Mutational analysis of a minibinder against a Flavobacteriaceae glyoxylase family protein

The target was a glyoxylase family protein from Flavobacteriaceae.

Target sequence: MIKRDTVMRVGRPTDHLEEITKMYVEGLGFEVIGGFDGHSNFSGRMVGHPKHHYHLEFTTHTNEKAGRAPSLENLLIFYVSNETEYKNAISRISNSGFKKVKSFNPYWEGGAQTFEDLDGYRVVINNGESPF

Starting binder sequence: SREAAEEERRRLLEEAVEAFIASRPGEGESLLIKKRIPAAEANAEALRSAEEAAKNYAKSKGGSNISVSAYLSPDSEDPDYATLSIMVSRKKS

Predicted complex (target, then binder):
Amino acid sequence: MIKRDTVMRVGRPTDHLEEITKMYVEGLGFEVIGGFDGHSNFSGRMVGHPKHHYHLEFTTHTNEKAGRAPSLENLLIFYVSNETEYKNAISRISNSGFKKVKSFNPYWEGGAQTFEDLDGYRVVINNGESPF
Amino acid sequence: SREAAEEERRRLLEEAVEAFIASRPGEGESLLIKKRIPAAEANAEALRSAEEAAKNYAKSKGGSNISVSAYLSPDSEDPDYATLSIMVSRKKS
């Protein structure tokens, strides 16, 4: 059973392992919390916050291309309700190589901003509390 | 000084490489070292230079399959500090 305290990892393929890792570290303020190179034809970097309930893992394969995001709707969504923290988050991600884009889903046009990483995956910074 | 801070970053990365090689790592093994540094010394350009020097240092010690990566993470609670993360790995030959 997936429980309240079960840690979630979000896996993301990439052909640009070091570049994408640095982009998320610098843009979202994540810390590198683990990694490996050349293990069963994969290399990986884990980013997030130590002892947190979620983190991302970027992986690259020696022989197969990851390509770009399969759609404009592969989203990570962060709720940053504090206005000062929101402005700081926007400034940080804007200065880290993410490109500000129009959201495919118009729901995220109000009270939020959408950014695209170098692989075409998208991050939403929402200036509100999570509804749940 | 900036010269002292840059030399210290270079020393830290080389130290991590030496420690990793001395541990006689197997293929796929890695070492992650973290240091808290003053934010005023957290310069991404200087870090890239130190990263490149550490890669060359690993080669000079016979570590042709050793990868070195370094990252600067901000401290969101204390703007006076950053975290330097040093990742050293042995690739499959």

All structures and effects on binding were predicted by computer, and none was measured.

Variant p.Arg48Leu/p.Ala70Phe/p.Leu72His ranked lower than the starting binder, which served as the template. Binder position 48 made no stable contact with either side chain, while positions 70 and 72, in the second strand, stayed at the margin of the interface near target Lys22 and Val25. Binder Lys34 lost its packing against target Glu31, and binder Ser73 its hydrogen bond to the target Phe30 backbone. The new rings may have disturbed neighbouring contacts while adding little themselves.

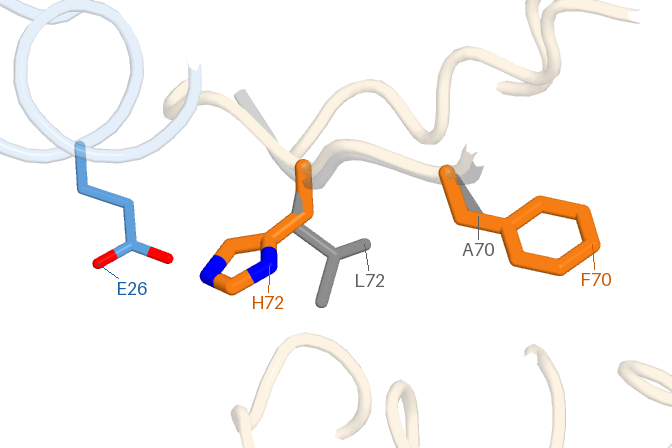
Mutations p.Leu72His and p.Ala70Phe with target Glu26, showing old side chains in gray, new ones in orange and target residues in blue. Here and below, any dashes link polar atoms that lie close in one sampled model; a bond that most other predictions lack is treated as absent in the text.

The pair p.Leu72Ser/p.Ser85Asn was predicted to be severely damaging. In the template, Leu72 only grazed target Val25, and Ser85, in the third strand, lay at the edge of target Glu31 and Val32. The variant could not be placed reliably on the target, and those faint contacts did not explain so large a loss.

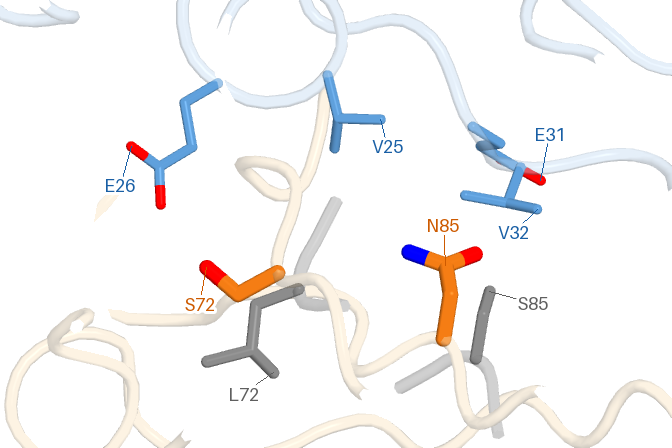
Mutations p.Ser85Asn and p.Leu72Ser with target Val25, Glu26, Glu31 and Val32.

Variant p.Ala70Gly/p.Ser73His was predicted to be harmful. Binder His73 still lay against target Glu31 but lacked the serine's hydrogen bond to the target Phe30 backbone, and binder Pro74 lost contact with target Gly29. A short hydroxyl side chain probably suited this close approach to the target's main chain better than a ring. Gly70, still marginal to the interface, may also have loosened the strand.

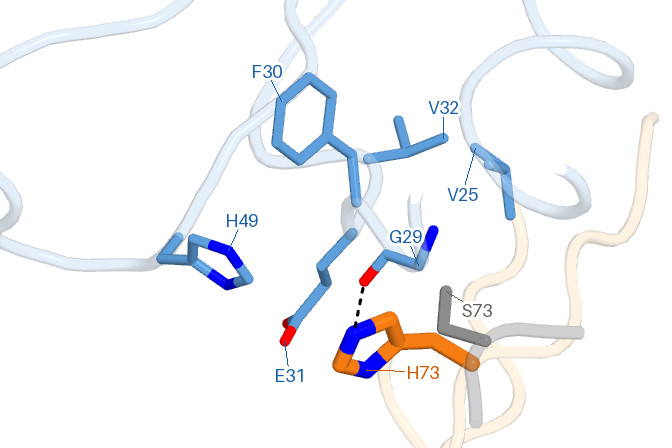
Mutation p.Ser73His with target Val25, Gly29, Phe30, Glu31, Val32 and His49.

With p.Tyr71Ile/p.Ser85Trp/p.Lys92Trp, the binder ranked far lower. In the template, second-strand Tyr71 rested its ring against target Thr21, Lys22 and Val32 and hydrogen-bonded to target Glu18 and Arg45. Isoleucine offered neither ring nor hydroxyl, and the tryptophans added bulk at positions that had been peripheral. No dependable complex emerged, and the loss could not be assigned to one mutation.

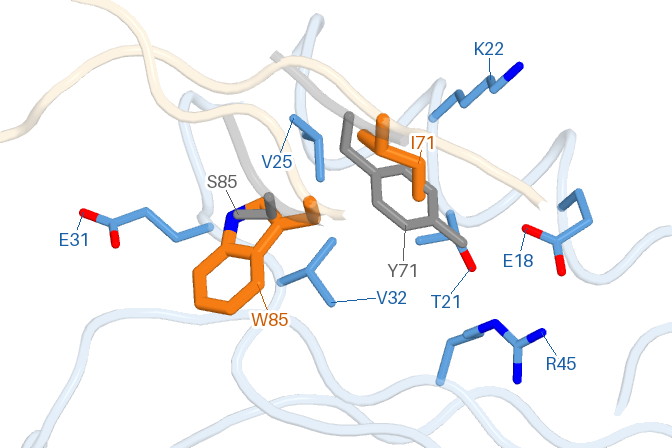
Mutations p.Tyr71Ile and p.Ser85Trp with target Glu18, Thr21, Lys22, Val25, Glu31, Val32 and Arg45.

The combination p.Arg48Thr/p.Tyr71Trp/p.Pro74Val was predicted to be damaging. Its binding mode was uncertain. Tryptophan kept binder position 71 aromatic but was unlikely to reproduce the hydroxyl's bonds to target Glu18 and Arg45. The variant also removed the proline that had met target Gly29, whereas binder Arg48 had no stable contact to lose.

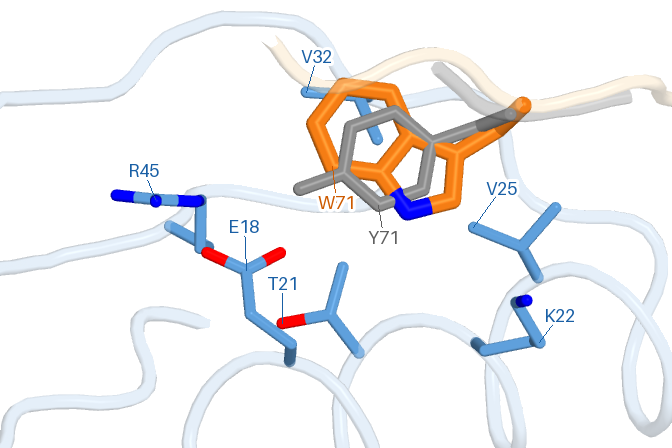
Mutation p.Tyr71Trp with target Glu18, Thr21, Lys22, Val25, Val32 and Arg45.

Variant p.Lys34Tyr/p.Ser73His/p.Thr83Asn ranked below the template. All three binder positions had faced target Glu31: first-strand Lys34 formed a salt bridge with it, Ser73 lay against it and Thr83 brushed it. Lys34 had also hydrogen-bonded to the target Val32 backbone. The new complex was too uncertain to interpret, but removing a positive charge beside the glutamate plausibly contributed.

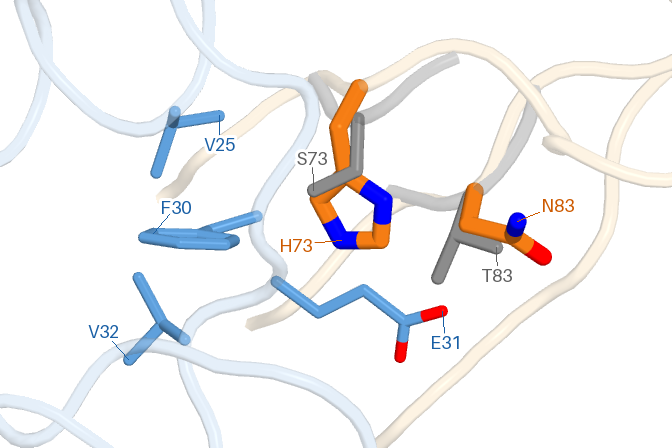
Mutations p.Ser73His and p.Thr83Asn with target Val25, Phe30, Glu31 and Val32.

For p.Tyr71Phe/p.Leu72Met, the predicted effect was harmful. Phenylalanine lacked only the hydroxyl that had linked binder Tyr71 to target Glu18 and Arg45, and methionine replaced a leucine with little target contact. This suggested that the hydroxyl mattered, although no reliable binding mode was obtained and the methionine could have shared responsibility.

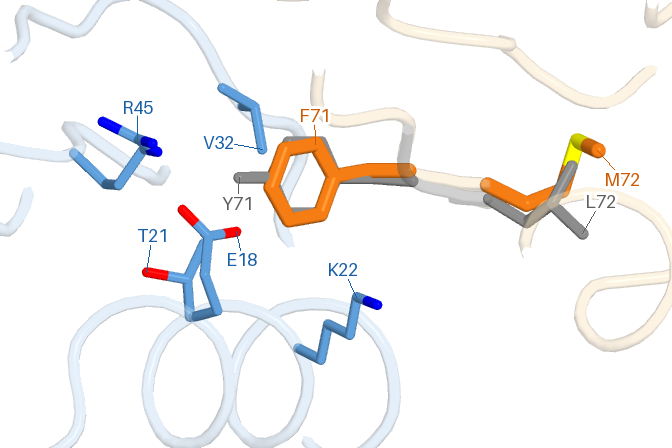
Mutations p.Tyr71Phe and p.Leu72Met with target Glu18, Thr21, Lys22, Val32 and Arg45.

Variant p.Tyr71Asp/p.Ser73Tyr/p.Met87Gln was predicted to be highly damaging. It altered the binder's central tyrosine, the serine bonded to target Phe30, and the methionine covering target Gly35. The model found no convincing placement. Aspartate probably could not replace the ring's packing and may have been repelled by target Glu18. The starting binder was still the template.

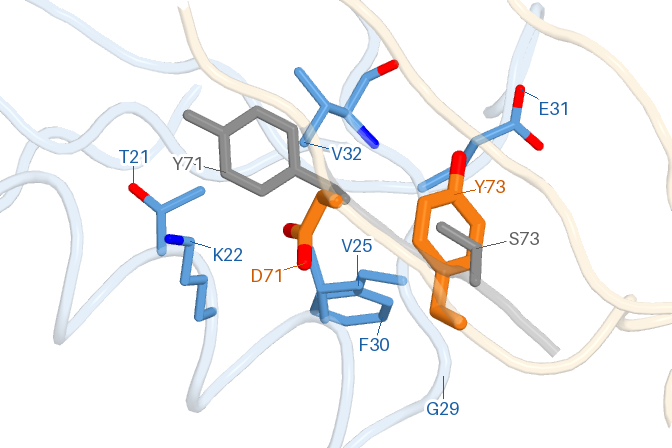
Mutations p.Tyr71Asp and p.Ser73Tyr, laid onto the earlier design's pose, with target Thr21, Lys22, Val25, Gly29, Phe30, Glu31 and Val32.

Variant p.Arg24Gly/p.Thr83Ile/p.Met87Phe was predicted to be advantageous and became the template. In the binder's third strand, Phe87 covered target Gly35 as methionine had, and also reached target Phe36 and Arg45. Because glycine has no side chain, it leaves flat backbone that a hydrophobic group can cover. Binder Ile83 sat more closely against target Glu31 than threonine had, while loop position 24 made no stable contact before or after. The added packing was the likely benefit, although no mutation was isolated.

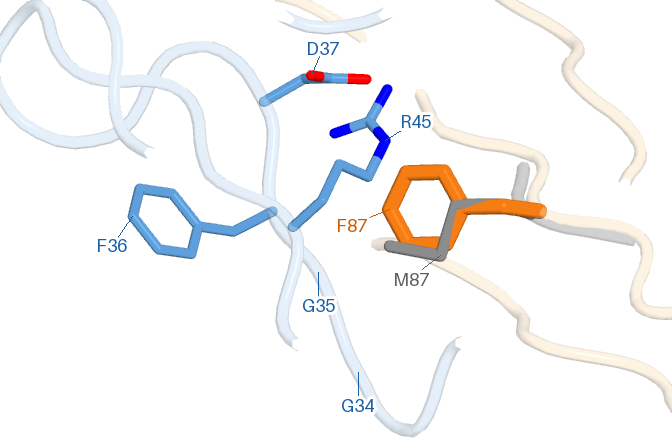
Mutation p.Met87Phe with target Gly34, Gly35, Phe36, Asp37 and Arg45.

Variant p.Arg9Leu/p.Leu13Ile/p.Ala44Lys ranked higher, and all three mutations were carried forward. Binder positions 9 and 13, in the first helix, remained without stable target contacts. In the second helix, Ala44 had only skimmed target Glu26, whereas the longer lysine hydrogen-bonded to the target Asn95 backbone. A positive charge near Glu26 may have helped too, and indirect effects from the first helix could not be excluded.

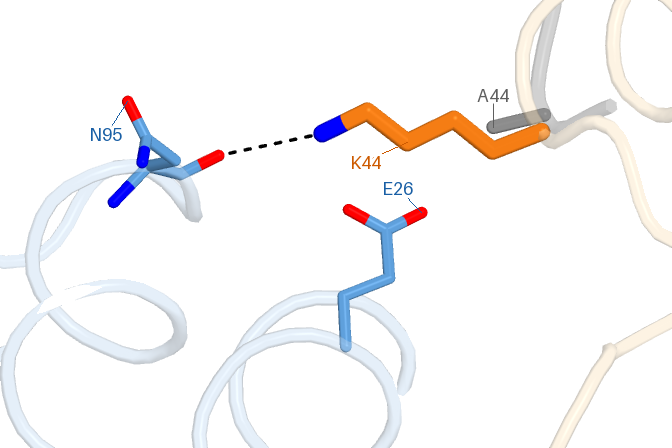
Mutation p.Ala44Lys with target Glu26 and Asn95.

The set p.Leu32Phe/p.Ser85Val/p.Phe87Trp was predicted to be harmful. Binder Val85 gained packing against target Val32, and Trp87 exchanged contact with target Phe36 for contact with Gly34 and a hydrogen bond to Asp37. However, first-strand Phe32 largely lost the leucine's fit against target Val32 and Ile33. The hydrogen bonds from binder Lys34 to the target Val32 backbone and from binder Tyr71 to target Arg45 also disappeared. The larger side chains may have pushed the surfaces out of alignment.

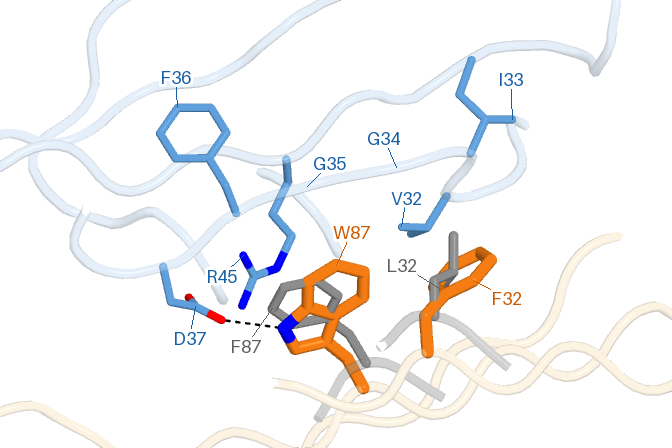
Mutations p.Phe87Trp and p.Leu32Phe with target Val32, Ile33, Gly34, Gly35, Phe36, Asp37 and Arg45.

Variant p.Ser60Asn/p.Ile83Ser/p.Ser85Ala ranked lower. Binder Ile83 and Ser85 lightly contacted target Glu31 in this template, and their smaller replacements no longer did. Binder Lys34 also stopped packing against that glutamate, although binder Pro74 gained contact with target Arg92. Helical position 60 stayed out of the interface. Reduced cover around Glu31 was a plausible cause.

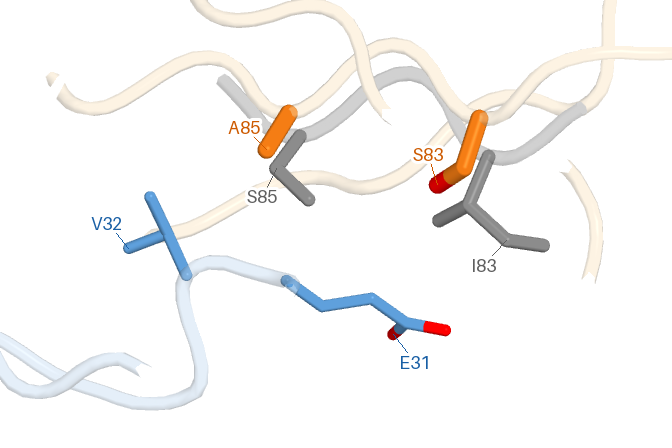
Mutations p.Ser85Ala and p.Ile83Ser with target Glu31 and Val32.

Introducing p.Lys34Ile/p.Ser69Asp/p.Ser85Tyr was predicted to be very damaging. Isoleucine could not form the salt bridge to target Glu31, and aspartate put a negative charge where binder Ser69 had hydrogen-bonded to the acidic target Glu18. Tyrosine may have crowded target Glu31 and Val32. These explanations remained tentative because the variant's position on the target was unresolved.

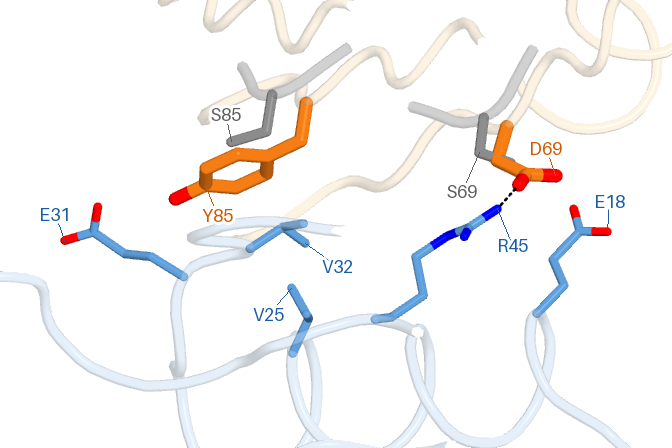
Mutations p.Ser69Asp and p.Ser85Tyr with target Glu18, Val25, Glu31, Val32 and Arg45.

Variant p.Ser30Leu/p.Pro74His/p.Ile83Tyr ranked far below the template. Binder His74 met target Arg92 instead of Gly29, Tyr83 made no stable contact, and first-strand Leu30 merely brushed target Gly35. Binder Lys34 and Ser73 lost their hydrogen bonds to the target backbone, and a salt bridge present in this template between binder Arg48 and target Glu26 was broken. Such scattered losses suggested that the binder had shifted as a whole.

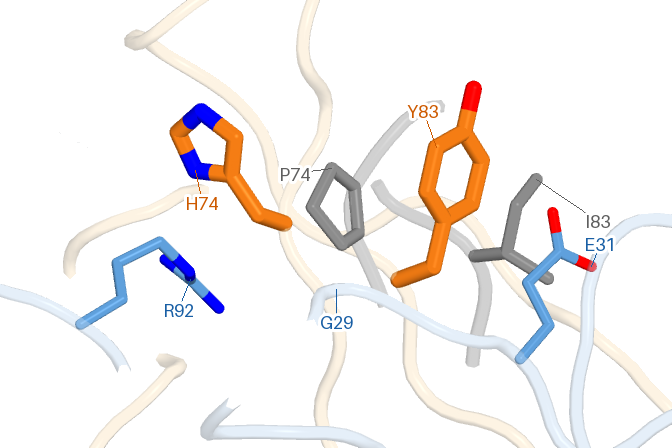
Mutations p.Pro74His and p.Ile83Tyr with target Gly29, Glu31 and Arg92.

The pair p.Phe87Leu/p.Lys92Glu was predicted to be helpful and was adopted as the template. Binder Leu87 gave up target Phe36 but still covered Gly35 and Arg45. In the binder's terminal loop, Lys92 had only grazed target Gly38, whereas Glu92 formed a backbone-to-backbone hydrogen bond with it, lay against target His39, and hydrogen-bonded to His39 and the Ser40 backbone. Binder Ser30 gained packing against target Phe36 and binder Ser67 engaged target Asp37, while binder Lys44 and Ser89 lost hydrogen bonds to target Asn95 and Asp37, respectively. The anchored loop probably drove the gain, though the two mutations were not separated.

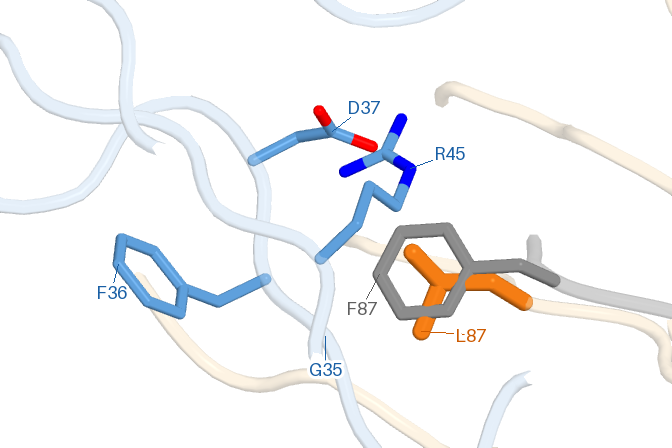
Mutation p.Phe87Leu with target Gly35, Phe36, Asp37 and Arg45.

Variant p.Lys34Tyr/p.Lys44Leu/p.Tyr71Phe ranked much lower. All three binder positions kept their packing, but the salt bridges from Lys34 to target Glu31 and from Lys44 to target Glu26, both present in this template, were lost. So were the hydrogen bonds from position 71 to target Glu18 and Arg45, and from binder Ser73 to the target Phe30 backbone. New packing against target Arg92 and Gly38 did not compensate, which suggested that shape alone was insufficient on this charged surface.

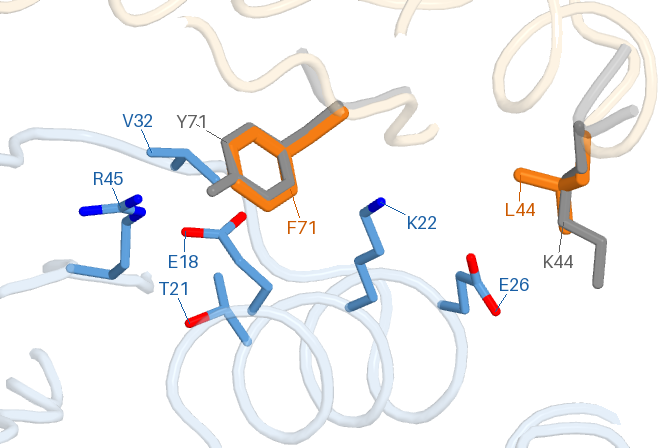
Mutations p.Tyr71Phe and p.Lys44Leu with target Glu18, Thr21, Lys22, Glu26, Val32 and Arg45.

The best design overall was the template established by p.Phe87Leu/p.Lys92Glu. It carried p.Arg9Leu/p.Leu13Ile/p.Arg24Gly/p.Ala44Lys/p.Thr83Ile/p.Met87Leu/p.Lys92Glu relative to the starting binder, ranked far above it, and had a confidently predicted interface.

Final binder sequence: SREAAEEELRRLIEEAVEAFIASGPGEGESLLIKKRIPAAEANKEALRSAEEAAKNYAKSKGGSNISVSAYLSPDSEDPDYAILSILVSRKES

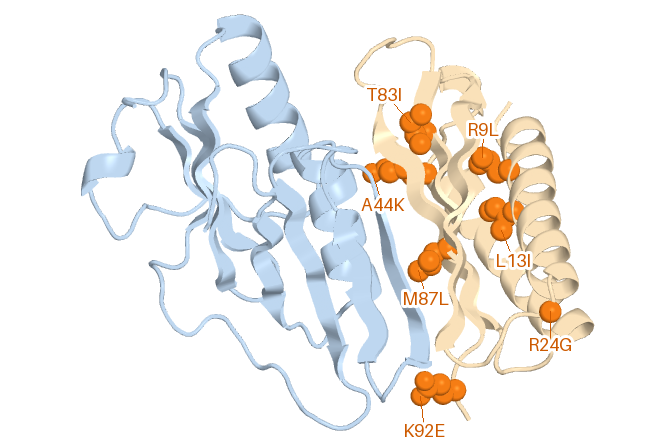
The final complex, with the target in pale blue, the binder in pale orange and side chains that differ from the start as orange spheres.

Overall, the predictions favored a binder that combined close packing with polar partners for the target's charges. Binder Tyr71 appeared central, with its ring against target Thr21, Lys22 and Val32 and its hydroxyl reaching Glu18 and Arg45; every variant that replaced it ranked lower. The favored design paired binder Lys34, Lys44 and Glu51 with target Glu31, Glu26 and Lys22, respectively. It kept serines at binder positions 67, 69, 73 and 89 for close hydrogen bonds, and Pro74 against target Gly29. Moderately sized hydrophobic side chains suited binder positions 32, 83 and 87, over target Val32 and Ile33, Glu31, and Gly35, respectively, while binder Glu92 engaged the target from Gly38 to Ser40.

The predictions disfavored variants that removed the tyrosine hydroxyl or the lysine charges, placed an acid near target Glu18, replaced binder Leu72 or Ser85, or introduced rings at binder positions 32, 73 or 83. Because mutations were always tested in combination, these preferences were inferred rather than established one position at a time.